# Fitting a helical minibinder to a histone-fold protein

A lone tryptophan sits near the end of the target's last helix, its broad ring at one end of a leucine-rich surface. The target is a bacterial transcription factor CBF/NF-Y/archaeal histone domain-containing protein, and the binder is an 86-residue design with three helices.

Target sequence: MPEALSITKPGTVETFMKANTDLRIAADALKEFQKQLDTLALSITKEAAKQAQAADRTTIMAADVKAAMTAVTGSTSDLPYLFRQLEKLTAKETADLSTLIQKWISTH

Starting binder: SEPEMIVARLLIELIRAIRAFRAGGGTDRAVRRFMRALRSIRRELREVLRLMEESGDPRYRETMRFIRRTLEIIDNLLNPLEAAAQ

Backbone model:
């Protein structure tokens, strides 16, 4: 955990929260909010790096971050989206996957 | 729920495996890695499906449908590769 590094500044967190609620915000709530954001950001970064590495890339792409957010939050509302992405990747009319498999089969 | 979080993770792993296979260009190494990943994901999905079926919880009905369709996709990819690898 980076001790000196945070994704946010306390003033920014307070301003954002006050713009989105009429409730008062306790000082320890601001600290906890910032801590939770830092934890989430770290988890997303680590998971997005795993996604890029699995594709033999050295660059984290937007799609990696999106997949990482789903994995970290575990939201079941994302299952239909993930399944649709899977269907697109495996559709025979998009060809790349089928072509690679058939080529390998033809030489074995 | 925790089982549905596992399913989401497995779908992301499957998508990742497919993309890695495409990047690998269809080499023997890429195919072996792909088959290994598919088998592992299939095994875990089967276990989660079994647990959901045993629970009898109707809230899992839609997720179980996704799992069964995903297993069909995995089998369609894996079966021809396993046959050719004989």
């Amino acid at each position: 955990m980076p001790e000196a590094l945070s994704i946010t500044k306390p003033g920014t967190v307070e301003t954002f929260m006050k713009a989105n609620t009429d409730l008062r915000i306790a000082a320890d709530a601001l600290k906890e909010f910032q801590k939770q954001l830092d934890t989430l950001a770290l988890s997303i970064t680590k998971e997005a790096a795993k996604q890029a590495q699995a594709a033999d890339r050295t660059t984290i792409m937007a799609a990696d971050v999106k997949a990482a957010m789903t994995a970290v939050t575990g939201s079941t509302s994302d299952l239909p989206y993930l399944f649709r992405q899977l269907e697109k990747l495996t559709a025979k009319e998009t060809a790349d996957l089928s072509t690679l498999i058939q080529k390998w089969i033809s030489t074995h | 729920s925790e089982p549905e979080m596992i399913v989401a993770r497995l779908l992301i792993e499957l998508i990742r495996a497919i993309r890695a296979f495409r990047a690998g260009g269809g080499t023997d190494r890429a195919v072996r890695r792909f088959m290994r990943a598919l088998r592992s994901i299939r095994r875990e999905l089967r276990e989660v499906l079994r647990l959901m079926e045993e629970s009898g919880d109707p809230r899992y009905r839609e997720t179980m449908r996704f799992i069964r369709r995903t297993l069909e996709i995995i089998d369609n990819l894996l079966n021809p590769l396993e046959a050719a690898a004989q």

Every structure and binding outcome here comes from computation, and nothing has been measured.

In the starting model, the binder's first and third helices lie along the target's hydrophobic surface, while its second reaches that tryptophan, W104. In each round, a script makes changes to the incumbent, the best design so far. The changed positions always belong to the binder, and the residues they touch belong to the target.

## Round 1: R to Q at position 16, R to I at position 19

In the first helix, R16 grazes the target's Q51 and R19 rests against L89. The variant comes out level in the prediction, so the starting design stays.

Q16 finds no steady partner, while I19 keeps the L89 contact. Isoleucine probably substitutes for the hydrocarbon stem of arginine.

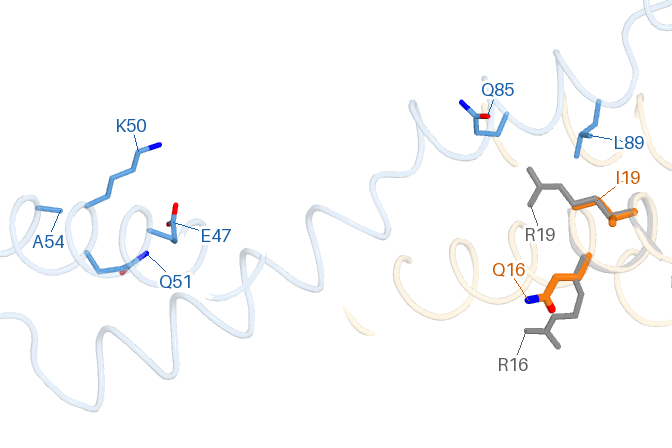
R to Q at position 16 and R to I at position 19 near target Q51 and L89, with old side chains gray, new ones orange and target residues blue. Here and below, any dashes link polar atoms that lie close in one sampled model; the text counts only contacts that most of the models share.

## Round 2: D to Y at position 28, V to W at position 31

On the second helix, D28 hydrogen-bonds to the target's W104 and H108, and V31 leans on W104. This pair comes out far behind in the prediction.

The model cannot place the binder with confidence. Two large rings may crowd W104, and removing the aspartate may cost its hydrogen bonds.

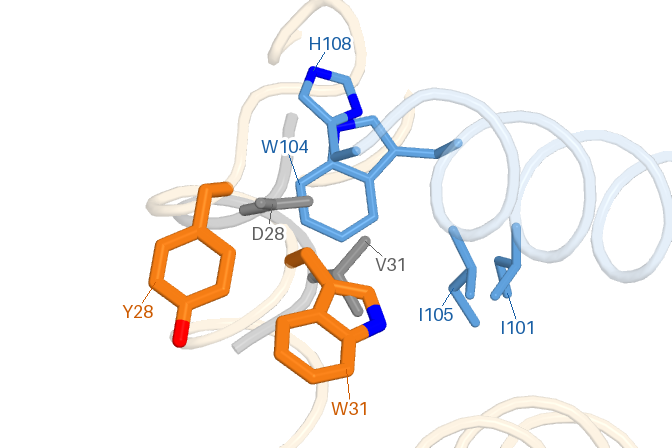
D to Y at position 28 and V to W at position 31, beside target W104 and H108.

## Round 3: F to V at position 21, V to W at position 31

F21, on the first helix, nestles among the target's L97, L100 and I101, while V31 meets W104. The prediction puts the variant behind the incumbent.

V21 only brushes L97. W31 reaches L100, I101 and W104, and the binder's D28 settles against H108. The added tryptophan apparently cannot make up for the missing phenylalanine, though it may carry its own cost.

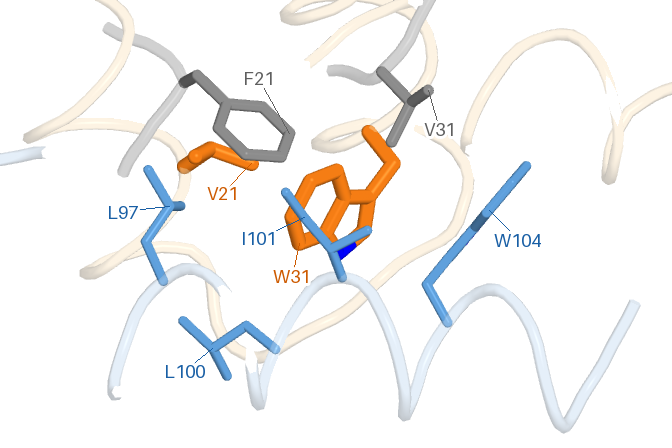
F to V at position 21 and V to W at position 31, with target L97, L100, I101 and W104.

## Round 4: R to L at position 22, V to T at position 31

Late in the first helix, R22 forms a salt bridge with the target's D96 and touches L100. V31 lies against W104. The variant comes out far ahead in the prediction and becomes the incumbent, carrying both changes forward.

L22 lies against E93, D96 and L97, and T31 keeps the W104 contact. Among other shifts, the backbone of binder G25 gains a hydrogen bond to target K103, while binder D28 loses its bond to W104. A shorter side chain at 22 may let the helices sit together better, but the threonine could also contribute.

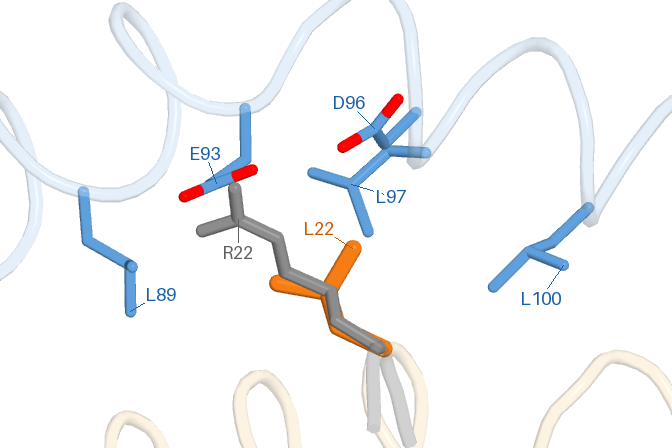
R to L at position 22, among target E93, D96, L97 and L100.

## Round 5: E to Q at position 4, F to A at position 21

Early in the first helix, E4 touches the target's T76 and L79, while F21 sits among L97, L100 and I101. The result falls far behind in the prediction.

No reliable arrangement emerges. Alanine's methyl group probably leaves the ring's space unfilled, although the effect of Q4 cannot be separated out.

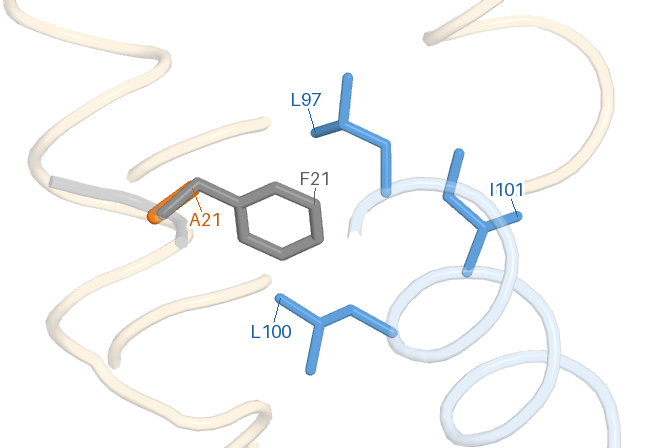
F to A at position 21, laid onto the earlier design's pose beside target L97, L100 and I101.

## Round 6: F to Y at position 66, L to E at position 77

On the third helix, F66 contacts the target's P80 and F83, and L77 skims L97 and I101. In the prediction, this variant lands far behind.

Y66 keeps both partners and adds L79, while E77 grazes T90 and I101. The hydrogen bond to target K103 disappears. A charge in hydrophobic surroundings is a plausible cause, as is the cost of burying tyrosine's hydroxyl.

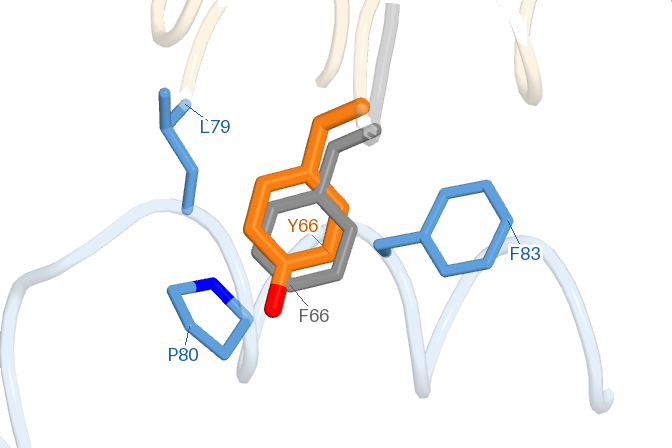
F to Y at position 66, with target L79, P80 and F83.

## Round 7: I to M at position 15, F to G at position 66

Midway along the first helix, I15 meets the target's Q85 and L86, while F66 rests on target P80 and F83. The pair comes out ahead in the prediction, and both changes enter the incumbent.

M15 extends its reach to L89, and G66 scarcely meets F83. Flexible methionine may fit the surface better, or removing the ring may relieve crowding. This round cannot distinguish the two.

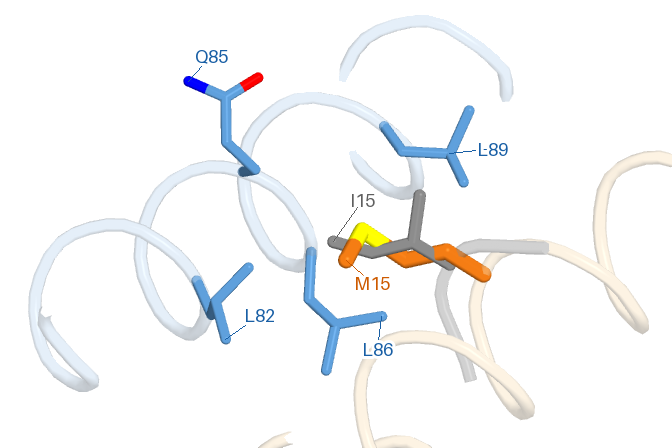
I to M at position 15, alongside target L82, Q85, L86 and L89.

## Round 8: A to I at position 8, F to M at position 21

A8, in the first helix, just reaches the target's L79 and L82. F21 sits firmly against L97, L100 and I101. The prediction leaves this design far behind.

I8 makes fuller contact with both leucines, but M21 only skims the ring's former partners, and the bond to target K103 is lost. Hydrophobic character alone seems insufficient at 21, where a rigid, flat shape may matter.

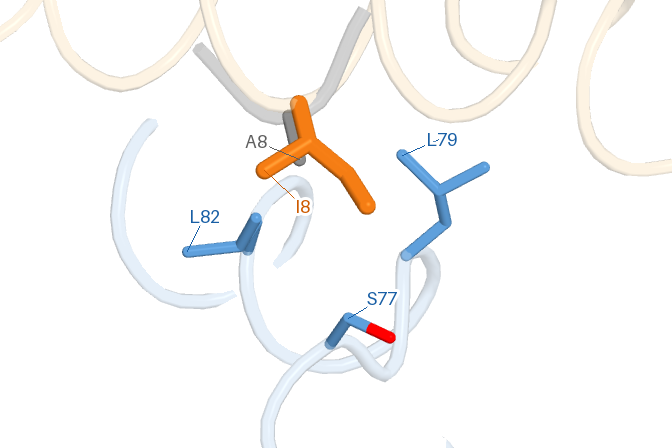
A to I at position 8, near target S77, L79 and L82.

## Round 9: F to D at position 21, L to K at position 22

F21 covers the target's L97, L100 and I101, and its neighbor L22 touches E93, D96 and L97. Together the changes come out far behind in the prediction.

The binder's placement is uncertain. Lysine could in principle pair with the nearby target acids, but burying aspartate among hydrocarbon side chains likely outweighs any benefit.

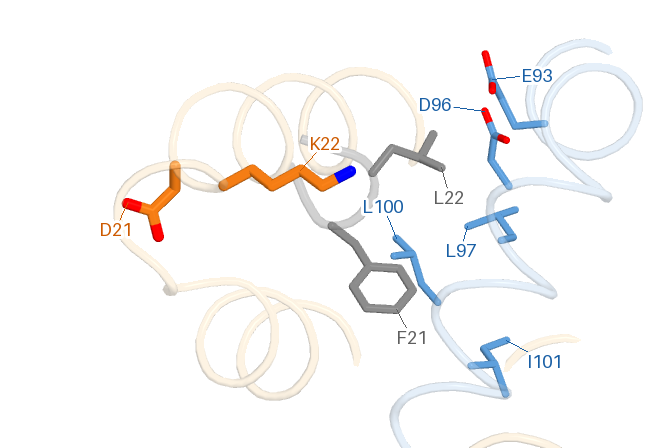
F to D at position 21 and L to K at position 22, laid onto the earlier pose near target E93, D96, L97, L100 and I101.

## Round 10: L to V at position 11, R to W at position 19

Along the first helix, L11 touches the target's L82 and F83, and R19 touches L89. The prediction is roughly a tie, and the incumbent stays.

V11 keeps both partners and adds L86, while W19 remains on L89. Both positions seem to allow some variation in size.

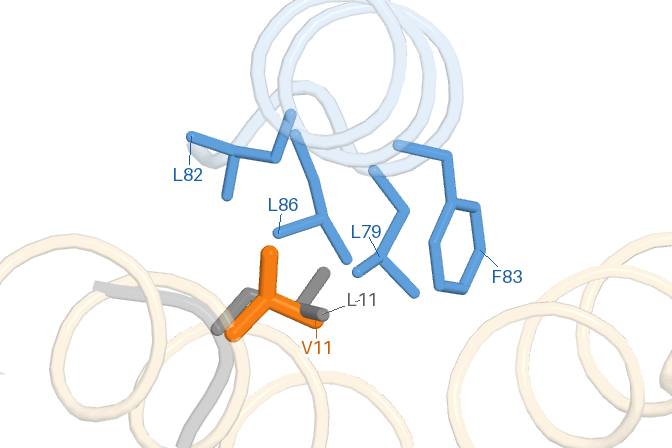
L to V at position 11, with target L79, L82, F83 and L86.

## Round 11: L to A at position 22, T to S at position 70

L22 contacts the target's E93, D96 and L97, while the binder's T70, on the third helix, meets L86. The variant comes out about even in the prediction and is not kept.

A22 retains only E93, and S70 lightly brushes F83 and L86. Leucine's extra contacts therefore look dispensable, suggesting that round 4 owes more to losing arginine or gaining T31.

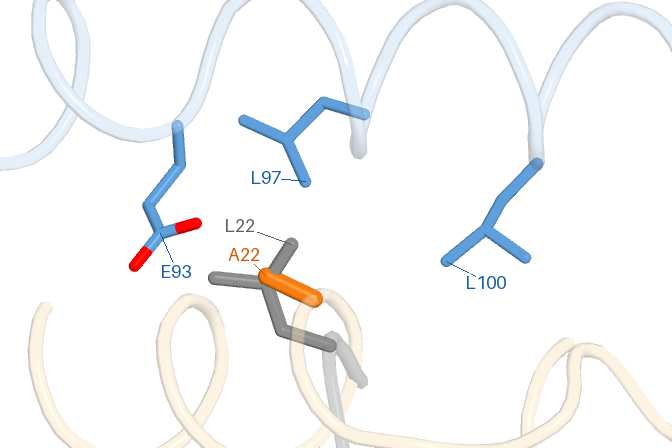
L to A at position 22 near target E93, L97 and L100, with the old binder laid onto the new pose.

## Round 12: V to I at position 7, G to Q at position 25

V7, on the first helix, rests against the target's L79. In the following loop, G25 hydrogen-bonds to K103. Neither design pulls ahead in the prediction, so the incumbent remains.

Both contacts survive. Isoleucine is a modest enlargement of valine, and the K103 bond uses the binder's backbone, which probably explains why glutamine serves equally well.

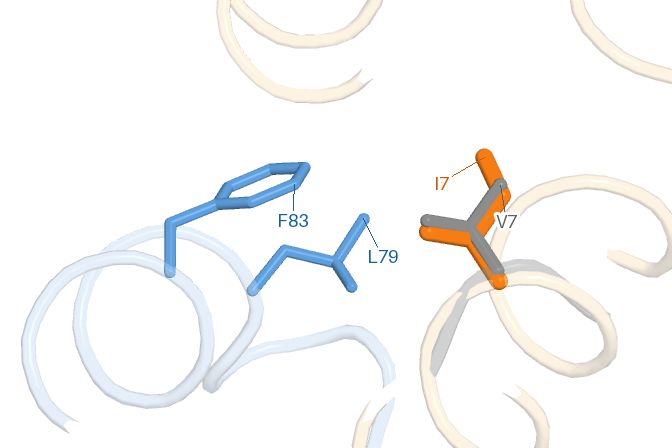
V to I at position 7 near target L79 and F83, with the old binder laid onto the new pose.

## Round 13: R to M at position 32, P to E at position 80

The binder's second-helix R32 lies against target W104, and its third-helix P80 against I101. This variant comes out behind in the prediction.

Both replacements keep those partners, but binder I18 loses target L97 and binder I73 loses target L86. A charge beside I101 may disturb the fit, though the local contacts offer no clear explanation.

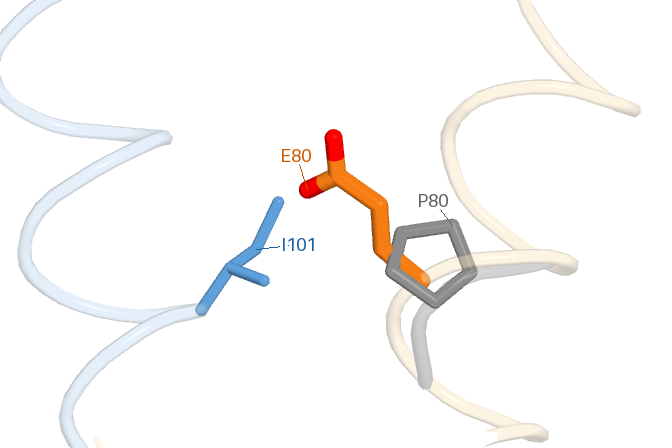
P to E at position 80 beside target I101, with the old binder laid onto the new pose.

## Round 14: M to F at position 15, A to W at position 84

M15 spans the target's Q85, L86 and L89, and A84, late in the third helix, touches I105. The prediction places the pair behind the incumbent.

The rings reach the same partners, while binder I18 loses target L97. Their bulk may nudge the helices apart without adding useful contact.

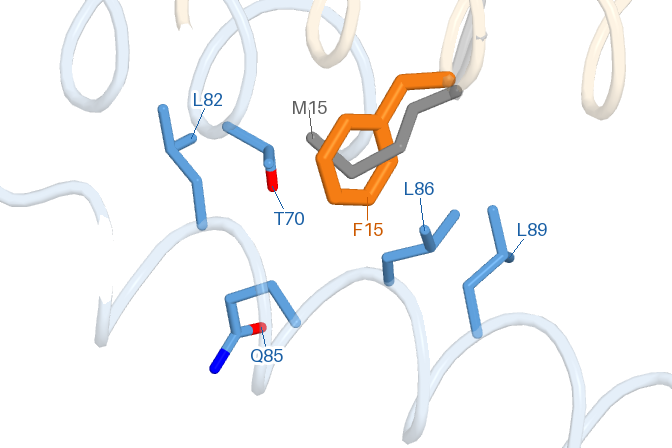
M to F at position 15 near target Q85, L86 and L89, with the old binder laid onto the new pose.

## Round 15: I to T at position 18, P to W at position 80

From the first helix, I18 bridges the target's L89 and L97, while the binder's P80 meets I101. The design ends up far behind in the prediction.

There is no trustworthy model of the complex. Threonine may be too small and polar between the leucines, tryptophan may crowd I101, or both.

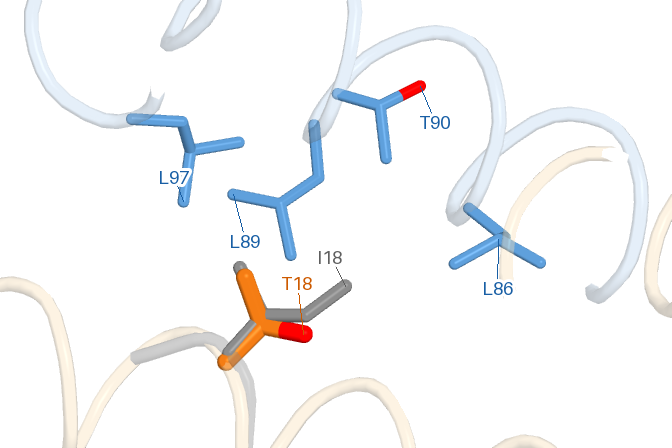
I to T at position 18, laid onto the earlier pose among target L86, L89, T90 and L97.

## Round 16: L to Q at position 14, F to I at position 21

On the first helix, L14 presses against the target's L86, and F21 against L97, L100 and I101. These changes come out far behind in the prediction.

The binder finds no convincing placement. Glutamine probably brings a polar group into a greasy contact, and branched isoleucine may lack the ring's reach.

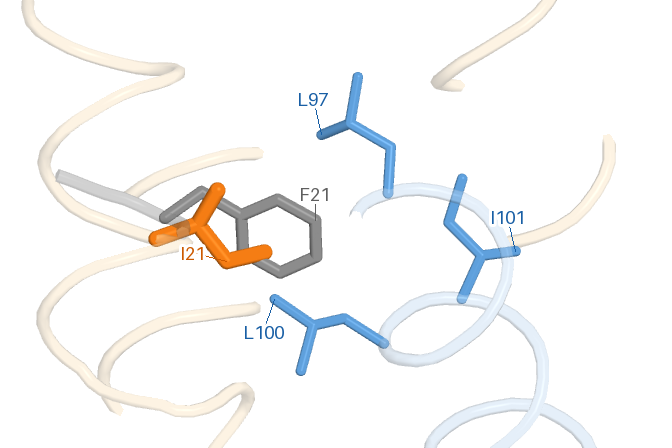
F to I at position 21, laid onto the earlier pose with target L97, L100 and I101.

## Round 17: E to K at position 4, F to Y at position 21

E4 touches the target's L79, and F21 contacts L97, L100 and I101. In the prediction, the variant trails far behind.

K4 stays on L79, but Y21 loses I101, and backbone hydrogen bonds to target K103 and W104 vanish. Tyrosine's hydroxyl may fit this hydrophobic patch poorly, though the charge reversal at 4 could also matter.

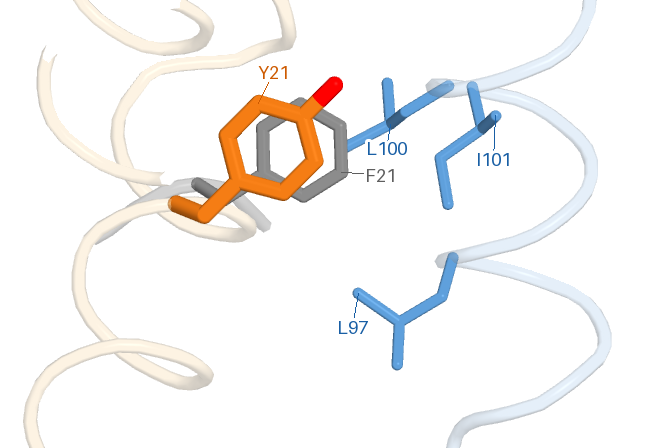
F to Y at position 21, beside target L97, L100 and I101.

## Round 18: L to T at position 14, F to D at position 21

L14 sits on the target's L86, while F21 occupies the patch formed by L97, L100 and I101. The pair finishes far behind in the prediction.

The model gives no dependable arrangement, plausibly because two hydrophobic contacts now depend on smaller side chains that favor water.

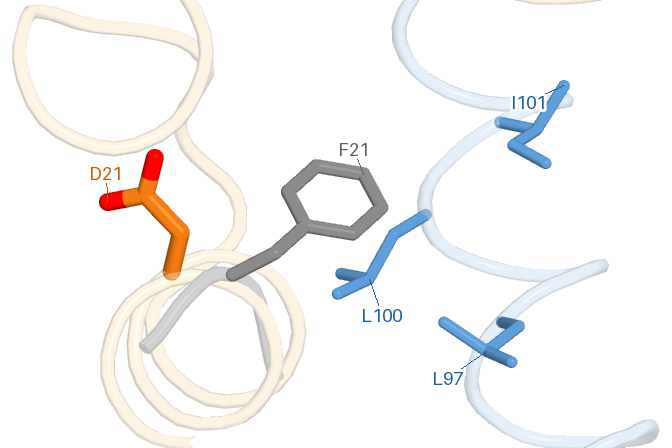
F to D at position 21, laid onto the earlier pose near target L97, L100 and I101.

## Round 19: P to L at position 3, M to I at position 15

P3, at the start of the first helix, has no lasting target contact. M15 touches Q85, L86 and L89. The variant comes out level in the prediction, leaving the incumbent in place.

L3 also finds no steady partner, and I15 gives up L89. Restoring isoleucine at little apparent cost suggests that round 7 owes more to G66, although the change at 3 prevents a clean test.

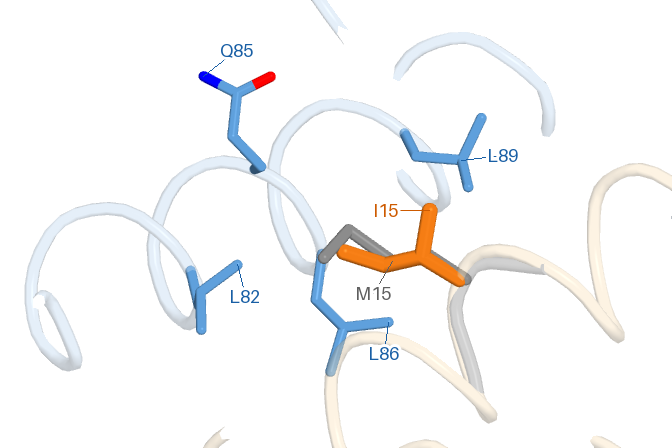
M to I at position 15 near target Q85, L86 and L89, with the old binder laid onto the new pose.

## The final design

The best design is the incumbent from round 7: SEPEMIVARLLIELMRAIRAFLAGGGTDRATRRFMRALRSIRRELREVLRLMEESGDPRYRETMRGIRRTLEIIDNLLNPLEAAAQ

It carries I to M at position 15, R to L at position 22, V to T at position 31 and F to G at position 66. It comes out far ahead of the starting design in the prediction, with a confidently modelled interface.

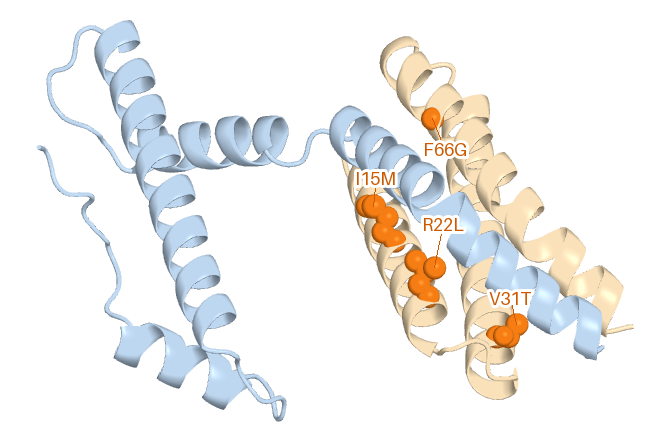
The final complex, with the target pale blue, the binder pale orange and side chains that differ from the start as orange spheres.

## What this target wants from a binder

The predictions favor a continuous hydrophobic face on the first helix, with binder L14 on target L86, I18 between target L89 and L97, and above all F21 against target L97, L100 and I101. Every variant replacing F21 falls behind, whether with a smaller, flexible, charged or hydroxyl-bearing side chain, as do those with polar residues at 14 or 18. Because the changes come in pairs, these patterns are stronger evidence than any single round.

Around the target's W104 and its neighbors, the predictions favor compact binder residues: aspartate at 28, threonine at 31, proline at 80 and alanine at 84, with binder L81 also lying against the ring. Variants with large aromatics at those four positions, or glutamate at 77 or 80, all lose ground.

Elsewhere, the favored designs have leucine or alanine at 22, methionine or isoleucine at 15, and glycine at 66, while positions 7, 11, 19 and 25 tolerate the alternatives tried. Overall, the predictions favor keeping the central phenylalanine and its hydrophobic neighbors, and avoiding buried charge or extra bulk around the target's tryptophan.